Student: An exposed phenylalanine sits on a strand of this BON domain-containing protein from Burkholderiales, and a minibinder's helix lies across it.

The target is MTNPLLTPCHLATTGMPAAHRKPRRLALATASLLAGLWASTAAAAAPALLVNPFHDPFEPATQGLAGCPVPSPPTYTQAQMQEVEHHRVEQGNSCYIAGKCRLSNSFFYDRGIADALLPRLRADPQLRDTSLWLLVQGRFVQLFGCVARREQVVHLEAVAHATPDVEAILSNVLVGTHGKPPYPTAAAVTARP

The starting binder is MKEKEIIEKKKINGYELIAYVDDDGKYYVEIREDDGPTLFVERQDDFNMMIHKFMVYYNELKR

Here is the predicted structure of the unmutated complex.
């Protein structure tokens, strides 16, 4: 006896409420309210960190400045990873649904972006005296590390923008190898509070 | 006197989207009208979550 009990669980199983972008107009109001109360209730225990659980491309591009602080790969608690995973599905699909992406999820571009950009950075004589790492997430290119001179940042961003499928460049680099890096370092991530 | 270290700033469709660290080491994402008032500020747990939320809001504003 089968039973075709159609349970009309309303809740559509689409899982894509963000497909229609809702009105950003209210984004701000809602966010204020939620963020203000919840941010202050963080759990007391120090949960284990997951290291690059989505396998986003994270690779060294150049190694010409000794002593550059090594960036950390992206890390998340389990709760953060679940939140990020949810957003990656919604954000990734919205570009395709809007007709702005060829692939069905923007994160599917990331390996191709990294594979196109890494050789260009590695072969560029103007970047030989830099130590740069690349992280690609959802067509955003993040650059970490050290440059010898500030004007190299303009050049490096131009090279990254010339790479197909890049949506935006986020550069967080130190000039020289001294001082506080503007990015999480591998050493700092392993330190306990 | 609190100072902010701007980590990322983008202008998108009449808004500014800003990721920053305050001098207590806390991470934030803020949206303001371009040349106008701040519309909201949201604290983030760490650098990675700040950048994640920056990207989420970038995509919403770009829409």
């Amino acid at each position: 006896m089968t039973n075709p009990l159609l349970t009309p669980c309303h809740l559509a199983t689409t899982g894509m409420p963000a497909a229609h972008r809702k009105p950003r107009r209210l984004a701000l109001a809602t966010a204020s309210l939620l963020a203000g109360l919840w941010a202050s209730t963080a759990a007391a225990a120090a949960p284990a960190l997951l290291v690059n659980p989505f396998h986003d491309p994270f690779e060294p591009a150049t190694q010409g400045l000794a002593g550059c602080p090594v960036p950390s790969p992206p890390t998340y608690t389990q709760a953060q990873m679940q939140e990020v995973e949810h957003h990656r599905v919604e954000q990734g699909n919205s570009c395709y649904i809007a007709g702005k992406c060829r692939l069905s999820n923007s994160f599917f571009y990331d390996r191709g972006i990294a594979d196109a950009l890494l050789p260009r950075l590695r072969a560029d004589p103007q970047l030989r005296d830099t130590s740069l790492w690349l992280l690609v997430q959802g067509r955003f290119v993040q650059l970490f590390g050290c440059v010898a001179r500030r004007e190299q940042v303009v050049h490096l961003e131009a090279v990254a923008h010339a790479t197909p499928d890049v949506e935006a460049i986020l550069s967080n680099v130190l000039v020289g190898t001294h001082g506080k890096p503007p990015y999480p370092t591998a050493a700092a991530v392993t330190a306990r509070p | 006197m609190k100072e902010k270290e701007i980590i990322e700033k983008k202008k998108i469709n009449g808004y500014e989207l800003i990721a920053y660290v305050d001098d207590d080491g806390k991470y934030y994402v803020e949206i303001r009208e371009d040349d106008g008032p701040t519309l909201f500020v949201e604290r983030q747990d760490d650098f990675n979550m700040m950048i994640h939320k920056f990207m989420v809001y970038y995509n919403e504003l770009k829409r």

Tutor: That is the target's Phe140, covered by binder Met55 and Tyr58. Every structure and binding effect here is a computed estimate that experiments would have to confirm.

Student: Tell me whether changing binder glutamate 5 to aspartate makes predicted binding better or worse.

Tutor: Better, so this becomes the current lead. Glu5, on the first strand, only grazes target Lys180 and Pro182, and the shorter Asp5 makes no lasting contact. The binder repositions, but the contacts don't explain the gain.

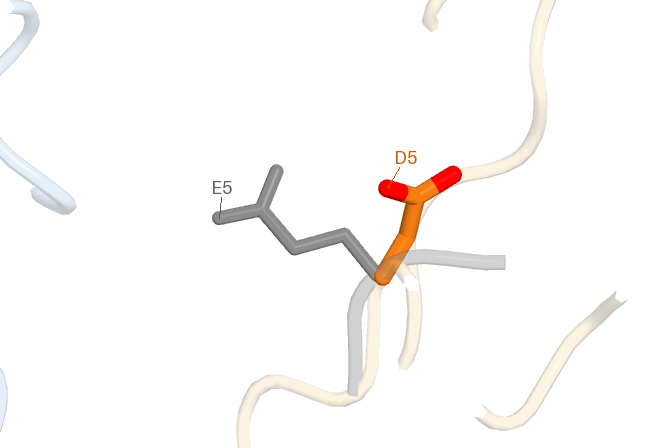
Glutamate 5 to aspartate, old binder overlaid on the new pose, with the old side chain gray, the new orange, and no target residue (otherwise blue) near enough to draw. Only one of the repeated predictions is pictured each time, with dashes for its possible hydrogen bonds; the text counts only contacts that most of the models share.

Student: Would the asparagine 59 to leucine variant be preferred over the current lead?

Tutor: No; neither is predicted to bind better, so the lead stays. On the helix, Asn59 skims target Gln91, Ser94 and Phe140, whereas leucine rests against Phe140 and Glu167. As the pose moves, binder Glu8 gains a hydrogen bond to the target's Ser171 backbone and Tyr58 loses one to Glu167, perhaps an even trade.

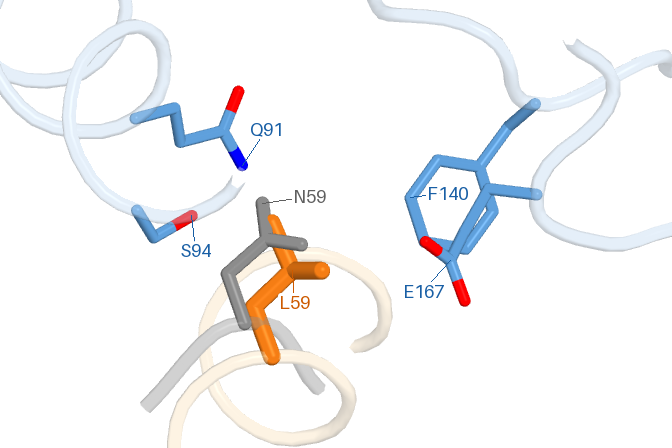
Asparagine 59 to leucine, with target Gln91, Ser94, Phe140 and Glu167.

Student: Does glutamate 60 to leucine leave binding unchanged?

Tutor: Yes, about unchanged in the prediction. This helix position goes from brushing target Gln91 to leaning on it, and the pose adjusts. Leucine probably earns little against so polar a partner.

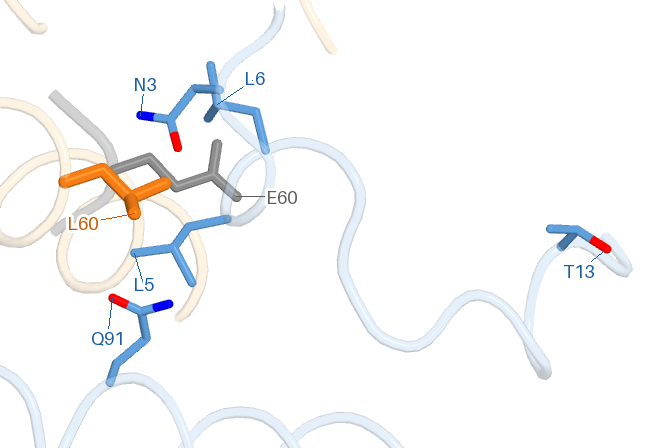
Glutamate 60 to leucine, with target Asn3, Leu5, Leu6, Thr13 and Gln91.

Student: Tell me how glutamate 8 to glutamine, asparagine 59 to leucine and arginine 63 to lysine fare together.

Tutor: Predicted binding is better, and all three enter the current lead. On the first strand, Gln8 keeps glutamate's contact with target Leu170 and hydrogen bond to Asn172, and also bonds to the Ser171 backbone; an amide can both donate and accept. Leu59 settles against target Gln91, Phe140 and Glu167, while the terminal Lys63 gives up arginine's faint touch on Gln91. In the shifted pose, binder Phe54 reaches Leu170 and Tyr58 loses its bond to Glu167. Leu59 alone made no difference, so the credit stays with the combination.

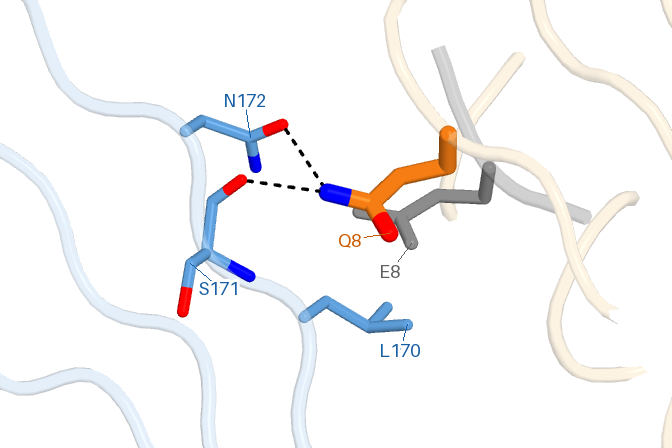
Glutamate 8 to glutamine, with target Leu170, Ser171 and Asn172.

Student: Would a variant with methionine 1 to asparagine, valine 21 to glutamine and histidine 52 to aspartate be preferred?

Tutor: No; it is modelled as level with the lead. Position 1, at the tip, and 21, on the second strand, stay clear of the target. On the helix, Asp52 preserves histidine's packing against target Val84 and His87 and its hydrogen bond to His87.

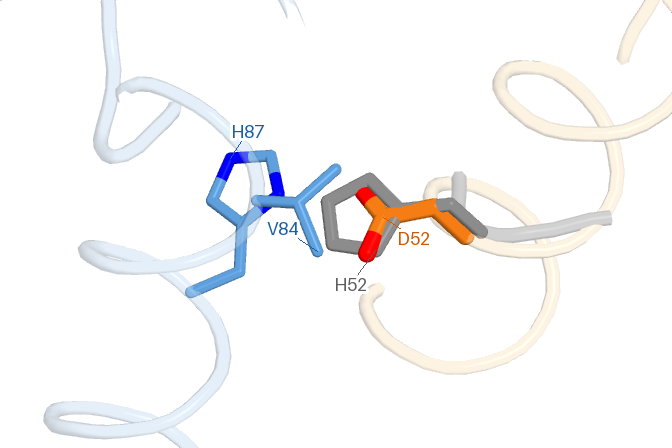
Histidine 52 to aspartate, with target Val84 and His87.

Student: Do asparagine 48 to histidine, leucine 59 to threonine and lysine 62 to glutamate leave binding unchanged?

Tutor: No, predicted binding goes down. All three lie on the helix. Asn48 hydrogen-bonds to target Thr75, backbone included; histidine instead lies among target Pro73, Pro74 and Pro184. The smaller Thr59 retains only target Gln91. Lys62 forms a salt bridge with target Glu167, whereas Glu62 finds target Lys100 but puts like charges together at Glu167. Binder Asp46 also loses its bond to Gln80. Any of these could contribute.

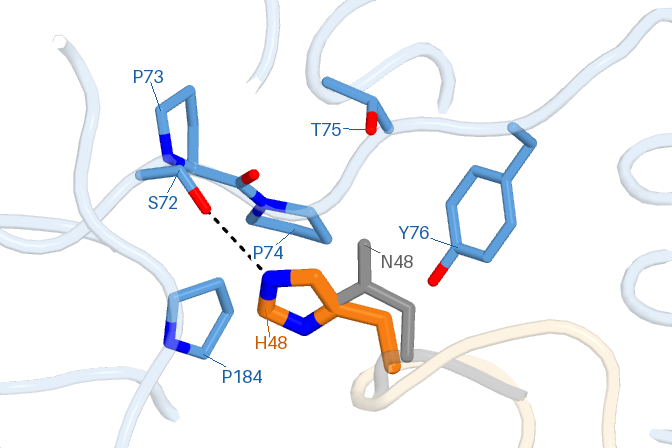
Asparagine 48 to histidine, with target Pro73, Pro74, Thr75 and Pro184.

Student: Tell me whether valine 21 to glutamine, tyrosine 27 to phenylalanine and phenylalanine 40 to leucine come out better or worse.

Tutor: Neither; computed binding looks about equal. Among these strand positions, Gln21 gains a hydrogen bond to target Lys180, position 27 remains out of contact, and Leu40 loses the ring's hold on target Leu5. The effects may be small or may cancel.

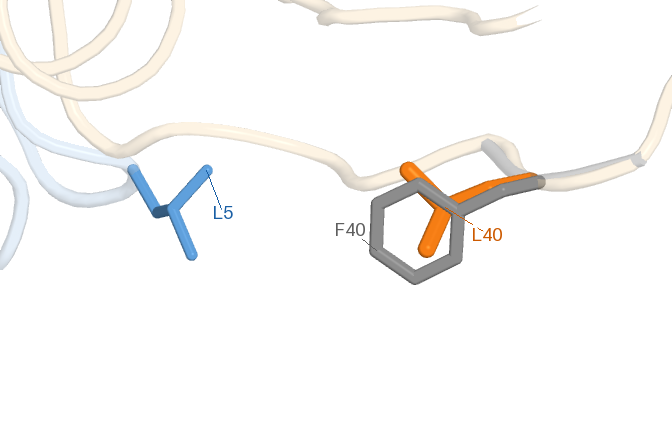
Phenylalanine 40 to leucine, with target Leu5.

Student: Would isoleucine 7 to valine, glutamine 8 to phenylalanine and glutamate 60 to phenylalanine be preferred?

Tutor: No, the current lead is predicted to bind better. Phe8 covers target Leu170, Ser171 and Asn172, but its ring cannot make glutamine's hydrogen bonds, a plausible cost beside a strand. Next door, Val7 drops a light touch on target Pro182. Phe60 loses the contact Glu60 now has with target Pro4, and the pose moves, so the cause is uncertain.

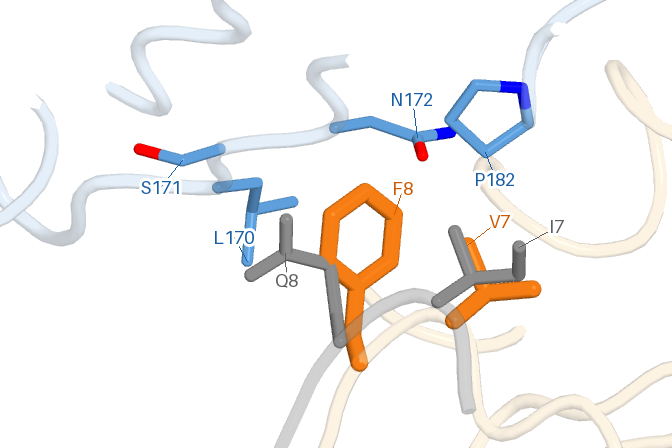
Glutamine 8 to phenylalanine and isoleucine 7 to valine, with target Leu170, Ser171, Asn172 and Pro182.

Student: Does arginine 43 to glutamate leave binding unchanged?

Tutor: Yes, essentially, in the model. Neither side chain engages the target from the fourth strand, which probably explains why reversing the charge is tolerated. Elsewhere, binder Lys53 meets target His87 and Glu60 bonds to Gln91, without evident benefit.

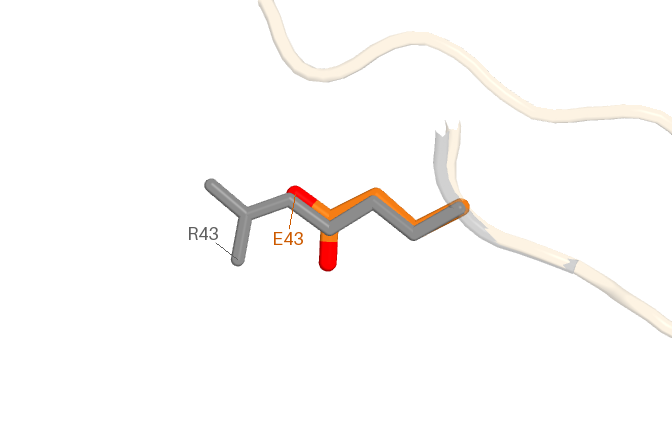
Arginine 43 to glutamate, with no target residue near enough to draw.

Student: Tell me whether histidine 52 to aspartate alone is better or worse.

Tutor: Neither; the predictions are about equal. Aspartate stops packing against target His87 but keeps the hydrogen bond and the Val84 contact. Binder Asn48, Met49 and Lys53 pick up target Tyr76, Glu83 and His87, respectively. The ring seems dispensable when another polar group serves His87.

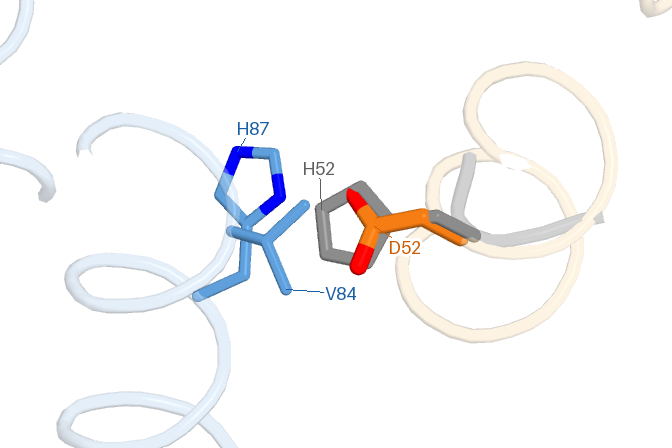
Histidine 52 to aspartate, with target Val84 and His87.

Student: Would phenylalanine 40 to valine, aspartate 46 to glutamate and lysine 53 to aspartate be preferred?

Tutor: No, predicted binding is far worse, and the model cannot place the binder reliably. In the lead, Phe40 touches target Leu5, the loop residue Asp46 bonds to Gln80, and the helix's Lys53 hovers near Glu83 and His87. Aspartate might repel Glu83, but without a trustworthy structure that is conjecture.

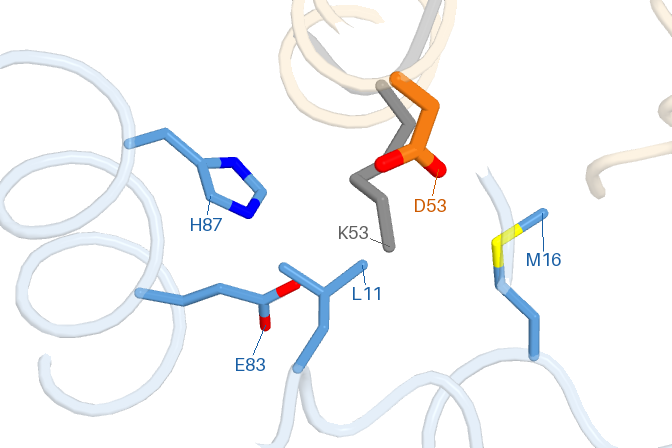
Lysine 53 to aspartate, with target Leu11, Met16, Glu83 and His87.

Student: Does methionine 55 to lysine leave binding unchanged?

Tutor: No, modelled binding falls. Met55 lies against target Gln137 and Phe140. Lysine hydrogen-bonds to Gln137 and touches Phe140 and Leu170, and binder Ile7 gains a backbone bond to Asn172. The likely cost is burying a charge beside greasy side chains, which new hydrogen bonds need not repay.

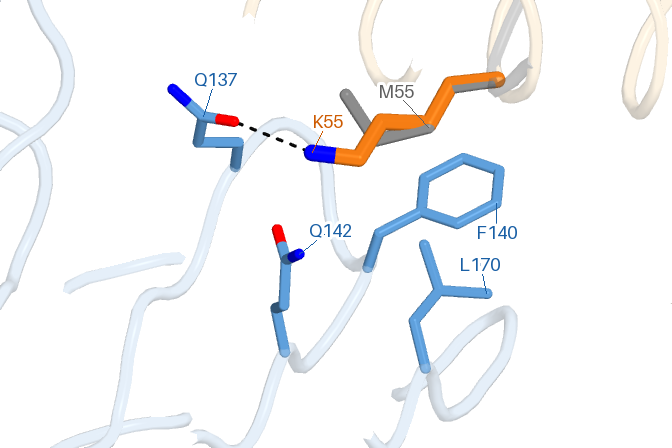
Methionine 55 to lysine, with target Gln137, Phe140, Gln142 and Leu170.

Student: Tell me how phenylalanine 54 to tyrosine, valine 56 to isoleucine and glutamate 60 to arginine compare with the lead.

Tutor: About equal, by prediction. Along the helix, Tyr54 still meets target Leu170, and Ile56 still meets His87 and Gln91, though without the backbone bond to Gln91. Arg60 trades target Pro4 for a salt bridge with Glu90. The pose shifts and binder Lys10 loses its bond to the target's Ile169 backbone, possibly offsetting that bridge.

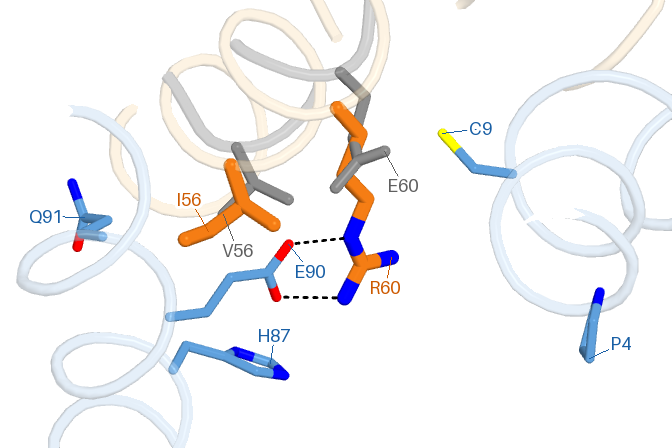
Valine 56 to isoleucine and glutamate 60 to arginine, with target Pro4, His87, Glu90 and Gln91.

Student: Would phenylalanine 40 to valine, tyrosine 58 to arginine and glutamate 60 to histidine be preferred?

Tutor: No, the lead is expected to bind better. Tyr58 spans target Phe140, Glu167 and Ala168, while arginine keeps only Phe140. Val40 and His60 let go of target Leu5 and Pro4, and binder Lys10 loses its Ile169 bond, although Met55 gains Leu170. Losing the broad ring at 58 is a reasonable suspect, but it isn't isolated.

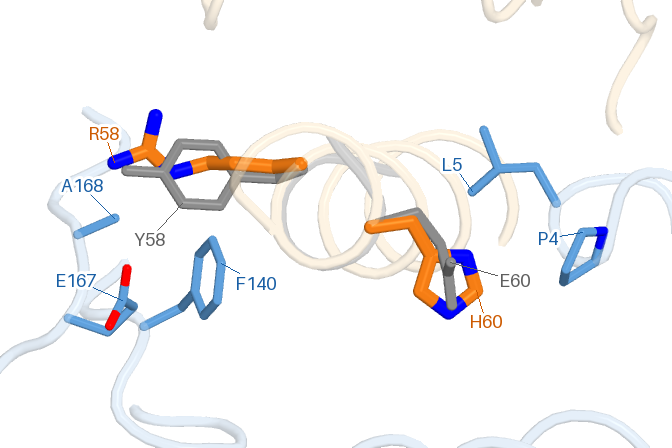
Tyrosine 58 to arginine and glutamate 60 to histidine, with target Pro4, Leu5, Phe140, Glu167 and Ala168.

Student: Does lysine 53 to glycine leave binding unchanged?

Tutor: Yes, predicted binding holds about steady. Lysine's glancing contacts with target Glu83 and His87 vanish, as does binder Val56's packing on Gln91. The lysine apparently contributes little, so its removal alone is unlikely to explain the earlier collapse involving Asp53.

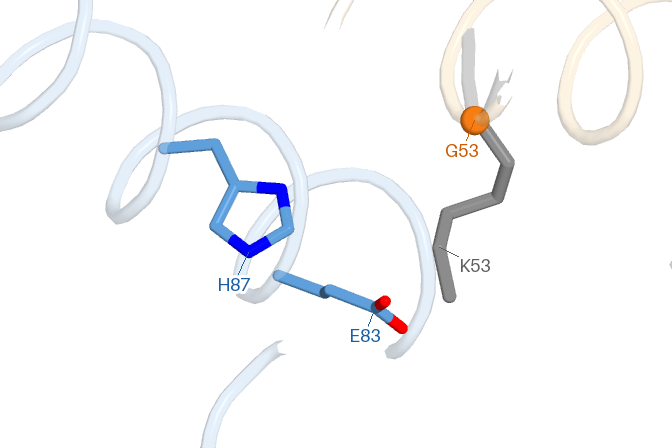
Lysine 53 to glycine, with target Glu83 and His87.

Student: Tell me whether glutamine 8 to arginine, asparagine 48 to histidine and tyrosine 58 to isoleucine are better or worse.

Tutor: Far worse, as computed. Arg8 keeps target Leu170 but loses the bonds to Ser171 and Asn172. His48 keeps Pro74 but not the bonds to Thr75, and Ile58 reaches only Phe140. The binder shifts, and its Lys10 releases Ile169. Weakening several anchors together probably accounts for the large drop.

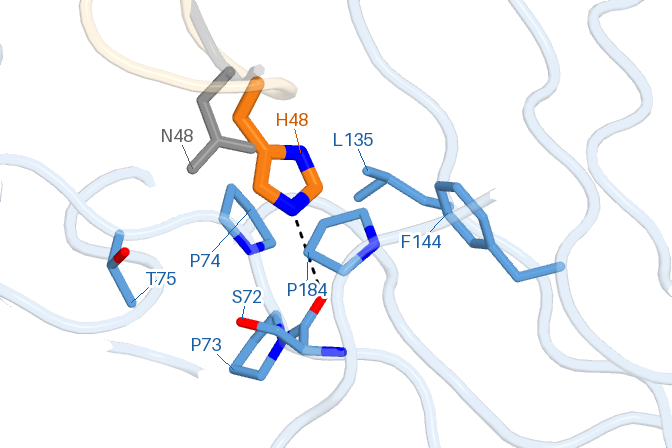
Asparagine 48 to histidine, with target Pro73, Pro74, Thr75, Phe144 and Pro184.

Student: Which design comes out best, then?

Tutor: The one carrying Asp5, Gln8, Leu59 and Lys63, predicted to bind far better than the start, with a confidently modelled interface.

Its sequence is MKEKDIIQKKKINGYELIAYVDDDGKYYVEIREDDGPTLFVERQDDFNMMIHKFMVYYLELKK

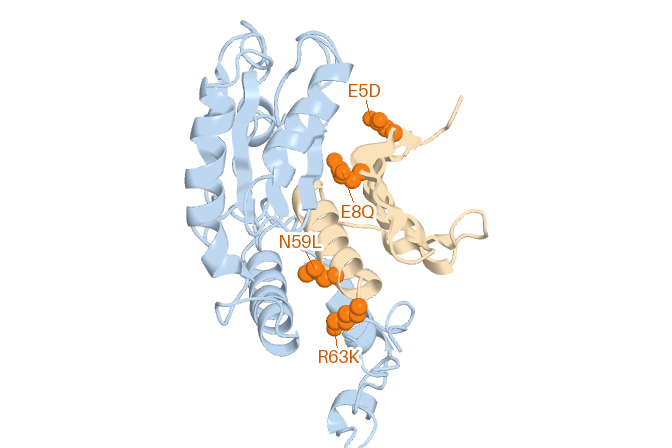
The final complex, target pale blue and binder pale orange, with side chains that differ from the start as orange spheres.

Student: What does this target want from a binder?

Tutor: The predictions favor uncharged bulk around target Phe140 and Leu170: binder Met55, a ring at 54, Tyr58 and, in combination, Leu59. Binder Phe47 against target Phe144, Tyr183 and Pro184, and Met49 against Tyr76 and Val84, add packing, though neither is varied.

Around that core they favor matched polar partners: Gln8 and Lys10 along the target strand from Ile169 to Asn172, Asn48 at Thr75, Asp45 and Asp46 at Gln80, histidine or aspartate at 52 for His87, and Lys62 facing Glu167. Binder positions 21, 43 and 60 look more forgiving.

The clearest thing to avoid is lysine at 55. On the weaker evidence of combined changes, the predictions also discourage losing the hydrogen bonds at 8 and 48, removing the ring at 58, and placing acids at 53 or 62, near the target's glutamates.